User: The starting design is a nanobody against the TIR-like protein DUF1863 from Cyclobacteriaceae. How does it sit?

Target: MHTNNTCLIMTNEIHKRRNFFISYHHKSNFHFLKELRNRLNDGHLKDYGFKELDLAENSKFAIAKIIQYRIWASSVTVVLVGEQTGMSKWVDWEIWYSLQNLKAKGPAKRRFKPKGLLALFLPGSNHTIPQRLQGNLNSGYAIQLNWENLDKEFYTSLEKAAQNRTMTHLIQSQNKPRINPQDTWGKLKNLF

Starting nanobody: DVQLVESGGGLVQPGGSLRLSCVASGFTFSDYVVGWVRQAPGKGLEWVSDILPDGDTDYADSVKGRFAISRDNAKNTLYLQMNRLKPEDTAVYYCARHSPLGPPLDDDDYDIAGQGTQVTVSS

In silico complex, binder last:
């Protein structure tokens, strides 16, 4: 069962629920996060990037674990690209983590598969694009969406980003992230 | 109270099929990654399959192509369709909820499991 890639109201579409994580520079872009949620809370998709009511009061370790779960439980990471987004070490780490392809070596042997990337460019002309995101825009792995096209193209762009997950050869993630908030390197070394 | 209740196990011949069900209560089922683990006699727990909130699935290599996990979020129910069963699939099957505190980087990441349902594949 599959949607025909158009607006739910405008088609008799059948679609599966699509979960996404929102990566953004909190200080400068929180206003846009709230506006995005207002436009998208039509009942069909869930934004897992918002359910961190406790994150401001948790240790860096606990915050990183919660973020890792939310990315893992999503099909796509949506990056809000504003004026300071390219300078955010947390956004860089969230993009890097979203692109990992890991298999646990323990008895479970679960896999973390790469997530789709959707770059949502916020209003304004002074965007700073995370280098890791730019590399994936250049390769075609990440999907670009401008804010003015949000209402018409968000769900289609989200689905395209999710579909790109099968094109792992396009992923650009060579450099280590600029931070390691919870000894993620230690755990990843154990998986390699 | 958070609960997971499995059903649908039984005795089946090699090559047969079974469908397991797991009814969840006490939490927002649609928000969680859920899955199946199993324990063969005298063995440790073995991961079988996970299904993400949006329906994306993953399987252990030993069951891929034979088992199909699914969920019905409206009914708070998780399913495991098991086809072409082998004697090696004999185990107690547990429905489990993944902890929301981290990805599955080790085997202790489930925080709730049911009582289990026995599957026996024997001629």

Reply: Binder V33, L52, H98 and the loop from P100 to P104 gather around a target helix bearing I66, Q68, Y69, W72 and A73. Binder W47 lies against the target loop at A108 to R110, while binder D50 and D58 form salt bridges with that loop's R110 and R111. Numbering is sequential along each chain, not by an antibody scheme. Every structure and shift in binding here is predicted rather than measured.

User: With L to E at position 101 and P to L at position 104, would the binder hold on more firmly?

Reply: No, less firmly, by prediction. Binder L101 originally rests on target I66, and binder P104 on target W72. The variant has no reliable pose. A charge beside I66 or a looser loop could be responsible, but this step cannot separate them.

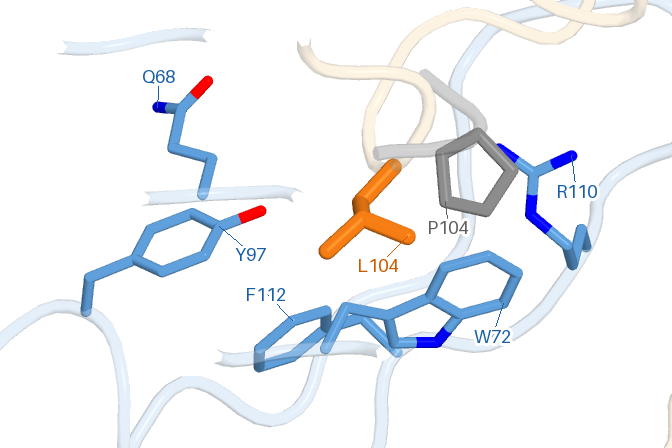
P to L at position 104, with the old side chain gray, the new one orange, and target residues including W72 and Y97 blue. These views use one predicted model apiece and draw its polar contacts as dashes; some don't hold up in repeat predictions, and the text doesn't count them.

User: Consider D to E at position 106 with Y to D at position 110. Does that raise, lower or preserve binding?

Reply: It lowers predicted binding. Binder D106 only grazes target R110, whereas binder Y110 hydrogen-bonds to it. The variant cannot be placed with confidence. Aspartate may be too short to replace the tyrosine, though either change could be responsible.

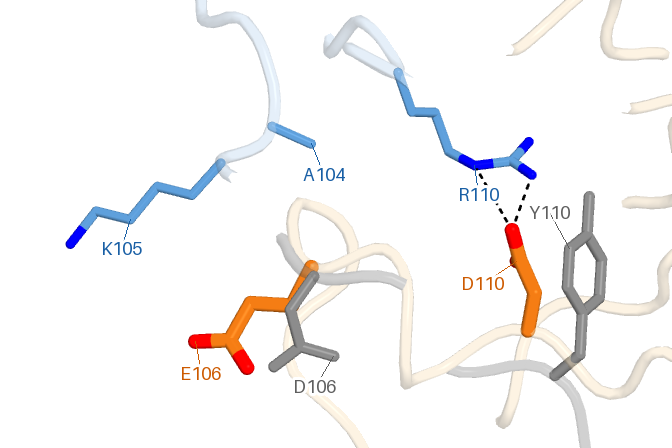
D to E at position 106 and Y to D at position 110, with target A104, K105 and R110.

User: Verdict on P to I at position 104?

Reply: Detrimental in the model, with no dependable pose. Isoleucine is also nonpolar, so the packing on target W72 probably relies on proline's compact ring or its constrained backbone.

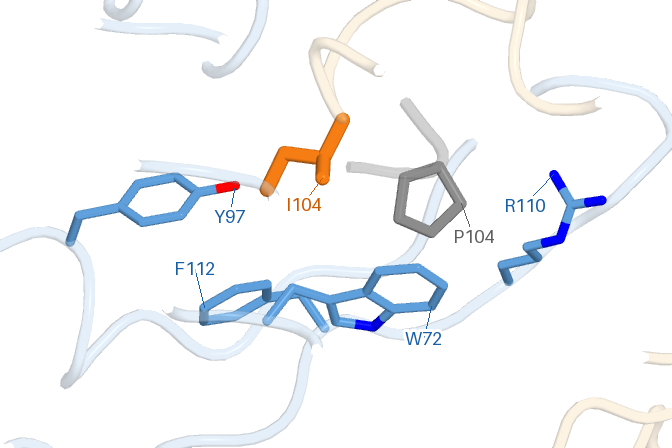
P to I at position 104, laid onto the earlier pose, with target W72, Y97 and F112.

User: Is the variant with D to Y at position 58 a stronger binder?

Reply: No, it is predicted to bind about as well, in a different pose. Binder D58 holds target R111 by a salt bridge and a hydrogen bond to its backbone. The tyrosine instead lies against target Y48, Y69 and A73. The starting design remains the current lead.

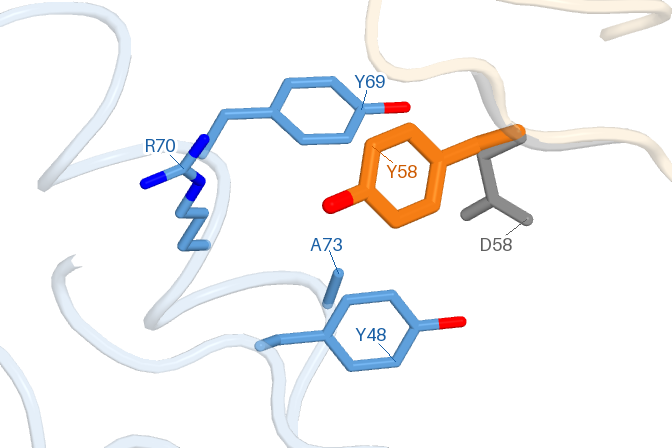
D to Y at position 58, with the old binder laid onto the new pose beside target Y48, Y69 and A73.

User: Would L to E at position 101 with G to D at position 102 give a firmer hold?

Reply: No, the computed hold is weaker and the pose uncertain. Binder L101 covers target I66, and binder G102 brushes target K65 and Y69. Two carboxylates plausibly suit this partly nonpolar patch poorly, despite the lysine.

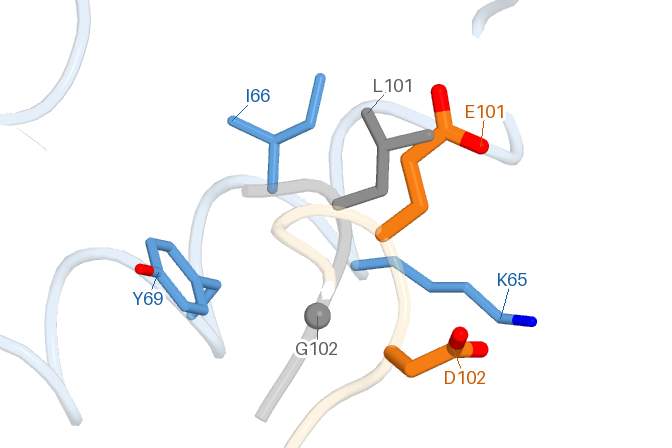
L to E at position 101 and G to D at position 102, with target K65, I66 and Y69.

User: Consider V to F at position 33 with L to V at position 101. What happens to binding?

Reply: It is predicted to fall, and no clear pose emerges. Binder V33 nestles among target Y69, W72 and A73, its backbone hydrogen-bonded to Y69. Phenylalanine may crowd that spot, or the shorter valine at 101 may miss target I66.

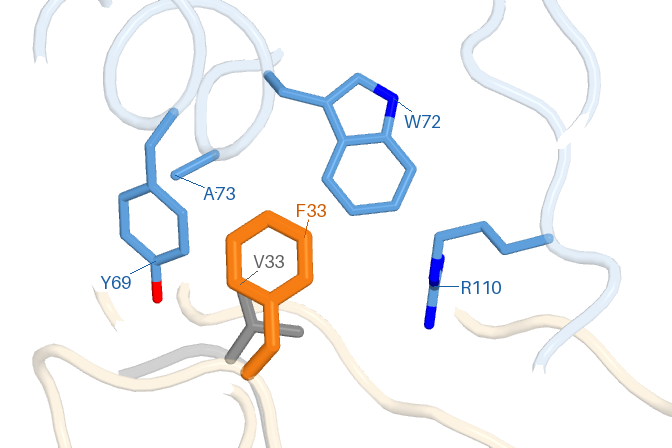
V to F at position 33, with target Y69, W72 and A73.

User: Verdict on L to H at position 52?

Reply: Neutral by prediction, so it is not kept. Leucine touches target W72 and A73, while histidine stays against W72 and hydrogen-bonds to its backbone. Binder D54 gains a bond to the backbone of target N19, and binder L105 meets target F112, but binder D58 loses its salt bridge. These shifts may cancel.

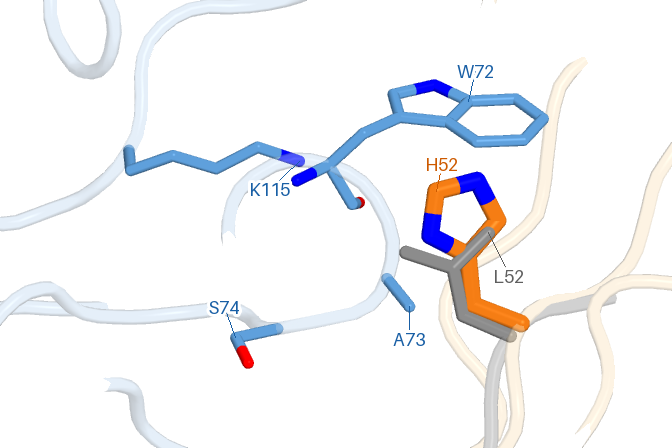
L to H at position 52, with target W72, A73 and S74.

User: Does D to N at position 58 make a stronger binder?

Reply: No, a weaker one is expected, with no trustworthy pose. Asparagine keeps aspartate's size but drops the charge facing target R111. That suggests the charge helps in this pose, although the H52 and Y58 variants lose the salt bridge at no net cost, perhaps through compensating contacts.

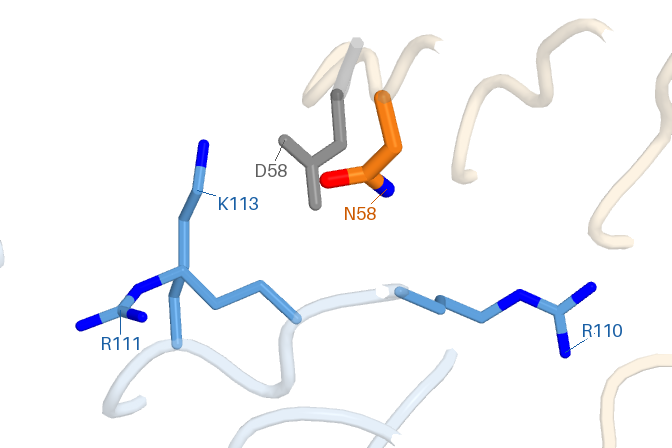
D to N at position 58, with target R110, R111 and K113.

User: Would P to I at position 53 give a firmer grip?

Reply: No, the modelled grip is weaker and the placement unresolved. Binder P53 sits against target Y48 and A73. Isoleucine may be too bulky there, or may let the turn relax.

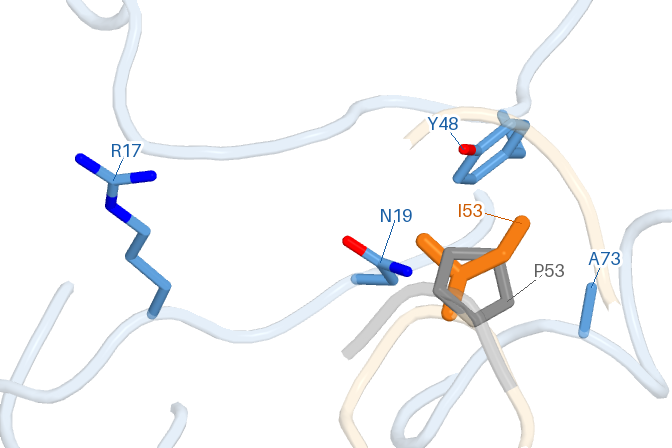
P to I at position 53, with target N19, Y48 and A73.

User: Consider D to P at position 58. Does binding rise, fall or hold?

Reply: Predicted binding falls, without a settled pose. Proline cannot reproduce aspartate's polar contacts with target R111, and it may distort the binder's strand.

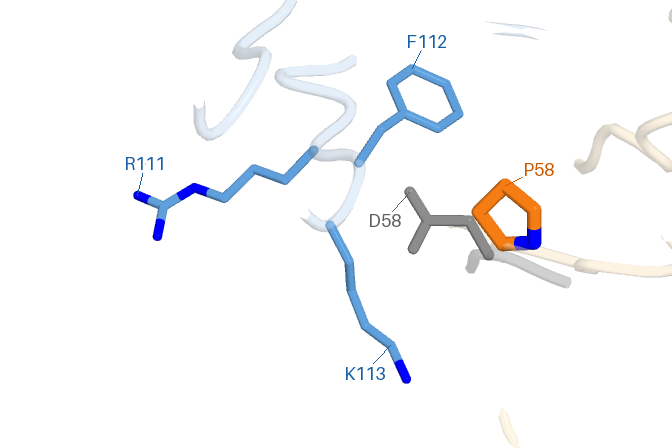
D to P at position 58, with target R111, F112 and K113.

User: Verdict on G to K at position 102 with D to Y at position 107?

Reply: Strongly beneficial by prediction, and both changes enter the current lead. Binder D107 touches target P107 and bonds to the backbone of A108, whereas the tyrosine merely skims target G106. The lysine has no lasting contact where glycine brushes the target helix. Elsewhere, binder T28, Y32 and H98 gain contacts with target E52, F50 and Y69 respectively, while binder L52 leaves target W72. The changed residues' own contacts do not explain so large a gain.

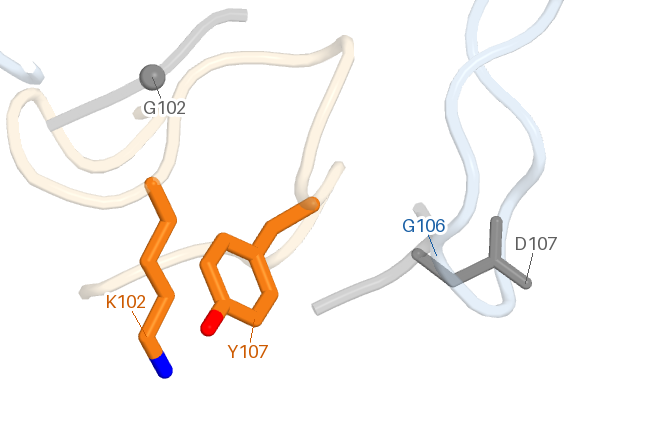
D to Y at position 107 and G to K at position 102, with the old binder laid onto the new pose beside target G106.

User: Is the variant with D to G at position 50 and P to T at position 53 stronger?

Reply: No, it is predicted to be far weaker, and its pose is uncertain. In the current lead, binder D50 lightly touches target W72 and R110, and binder P53 rests on target A73. Both changes could loosen this stretch of backbone, but their effects are not separated.

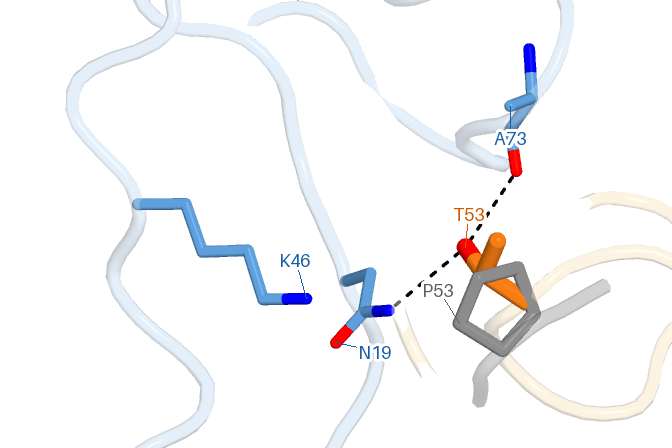
P to T at position 53, with target N19, K46 and A73.

User: With Y to D at position 107, would the binder hold more firmly?

Reply: No, less firmly in the model. The restored aspartate forms a salt bridge with target K65, while tyrosine only grazes target G106. Since binder K102 stays, this step shows that tyrosine contributes, though the contacts do not show why.

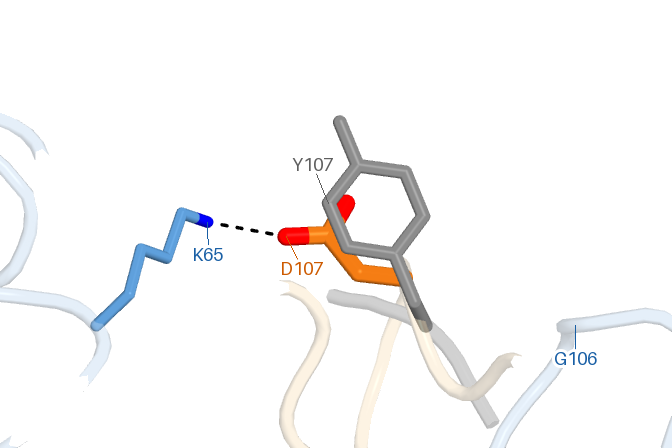
Y to D at position 107, with target K65 and G106.

User: Consider D to G at position 109. Does it raise, lower or preserve binding?

Reply: It raises predicted binding and joins the current lead. Aspartate scarcely meets target R110, and glycine has no stable contact. However, the backbones of binder W47 and Y59 gain hydrogen bonds to target A108 and R111, and binder P104 reaches target Y69. The recent contacts of binder T28 and Y32 disappear, as does that of binder P53 with target A73. Glycine's flexibility may help the loop settle.

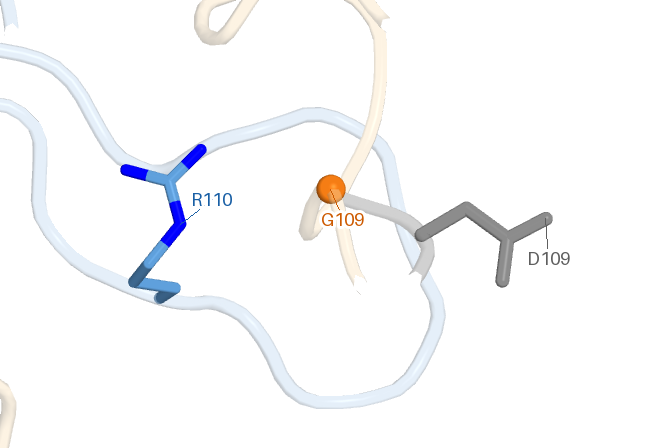
D to G at position 109, with target R110.

User: Verdict on L to Q at position 52 with L to Y at position 101?

Reply: Neutral in the model, so neither is kept. Glutamine retains target A73 and trades leucine's contact with S74 for a bond to the backbone of W72. Tyrosine retains target I66 and adds A62, while binder H98 shifts from target R110 to Y69. Both positions seem to allow some variety.

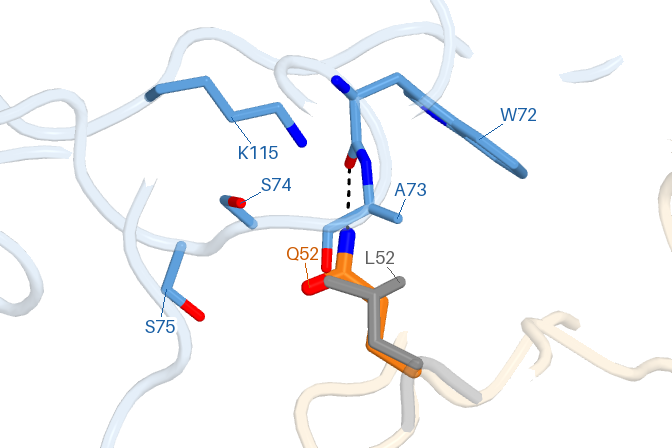
L to Q at position 52, with target W72, A73 and S74.

User: Does P to I at position 104 make the current lead stronger?

Reply: No, it is predicted to be weaker. Binder P104 now nestles among target Q68, Y69, W72, Y97 and F112, its backbone bonded to R110. Isoleucine keeps only Y69, W72 and F112, and the pose shifts. Binder D50, L52 and P53 gain contacts, but binder W47 and D54 lose some. Proline's shape apparently suits this aromatic pocket better.

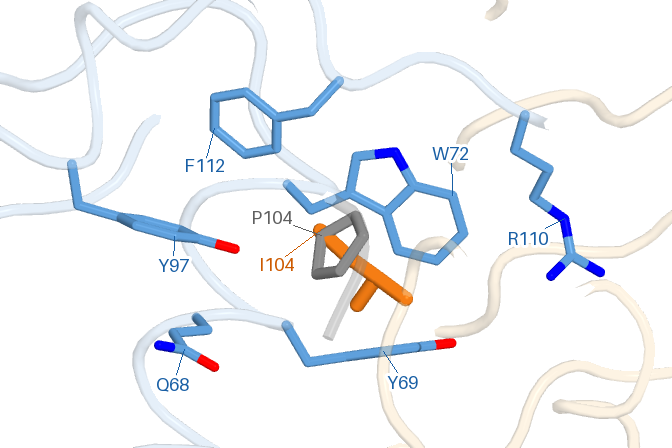
P to I at position 104, with target Q68, Y69, W72, Y97, R110 and F112.

User: Which design comes out best, and what does this target want?

Reply: The best carries G to K at position 102, D to Y at position 107 and D to G at position 109. It is predicted to bind far better than the start, with a confidently modelled interface.

Final nanobody: DVQLVESGGGLVQPGGSLRLSCVASGFTFSDYVVGWVRQAPGKGLEWVSDILPDGDTDYADSVKGRFAISRDNAKNTLYLQMNRLKPEDTAVYYCARHSPLKPPLDYDGYDIAGQGTQVTVSS

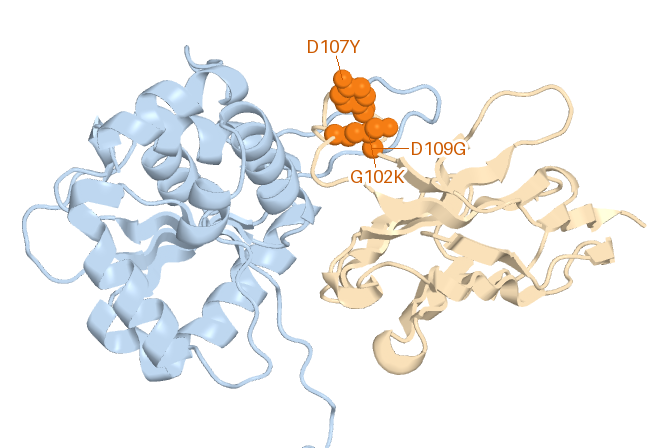
The whole final complex, with the target pale blue, the binder pale orange and the changed side chains as orange spheres.

The predictions favor nonpolar packing on the target helix: valine at binder position 33, proline at 104, and leucine or possibly tyrosine at 101. They favor proline at 53 against target Y48, and binder W47, L105 and D108 along the target's basic loop. Around the edge, binder aspartates 31, 56, 58 and 61 pair with target lysine and arginines. Yet acid is not welcome everywhere: tyrosine at 107 and glycine at 109 both beat aspartate, with lysine at 102 alongside. The predictions disfavor replacing proline 53 or 104, and asparagine or proline at 58. Acids at 101, 102 or 110, phenylalanine at 33 and glycine at 50 also look unfavorable, though these appear only in paired changes.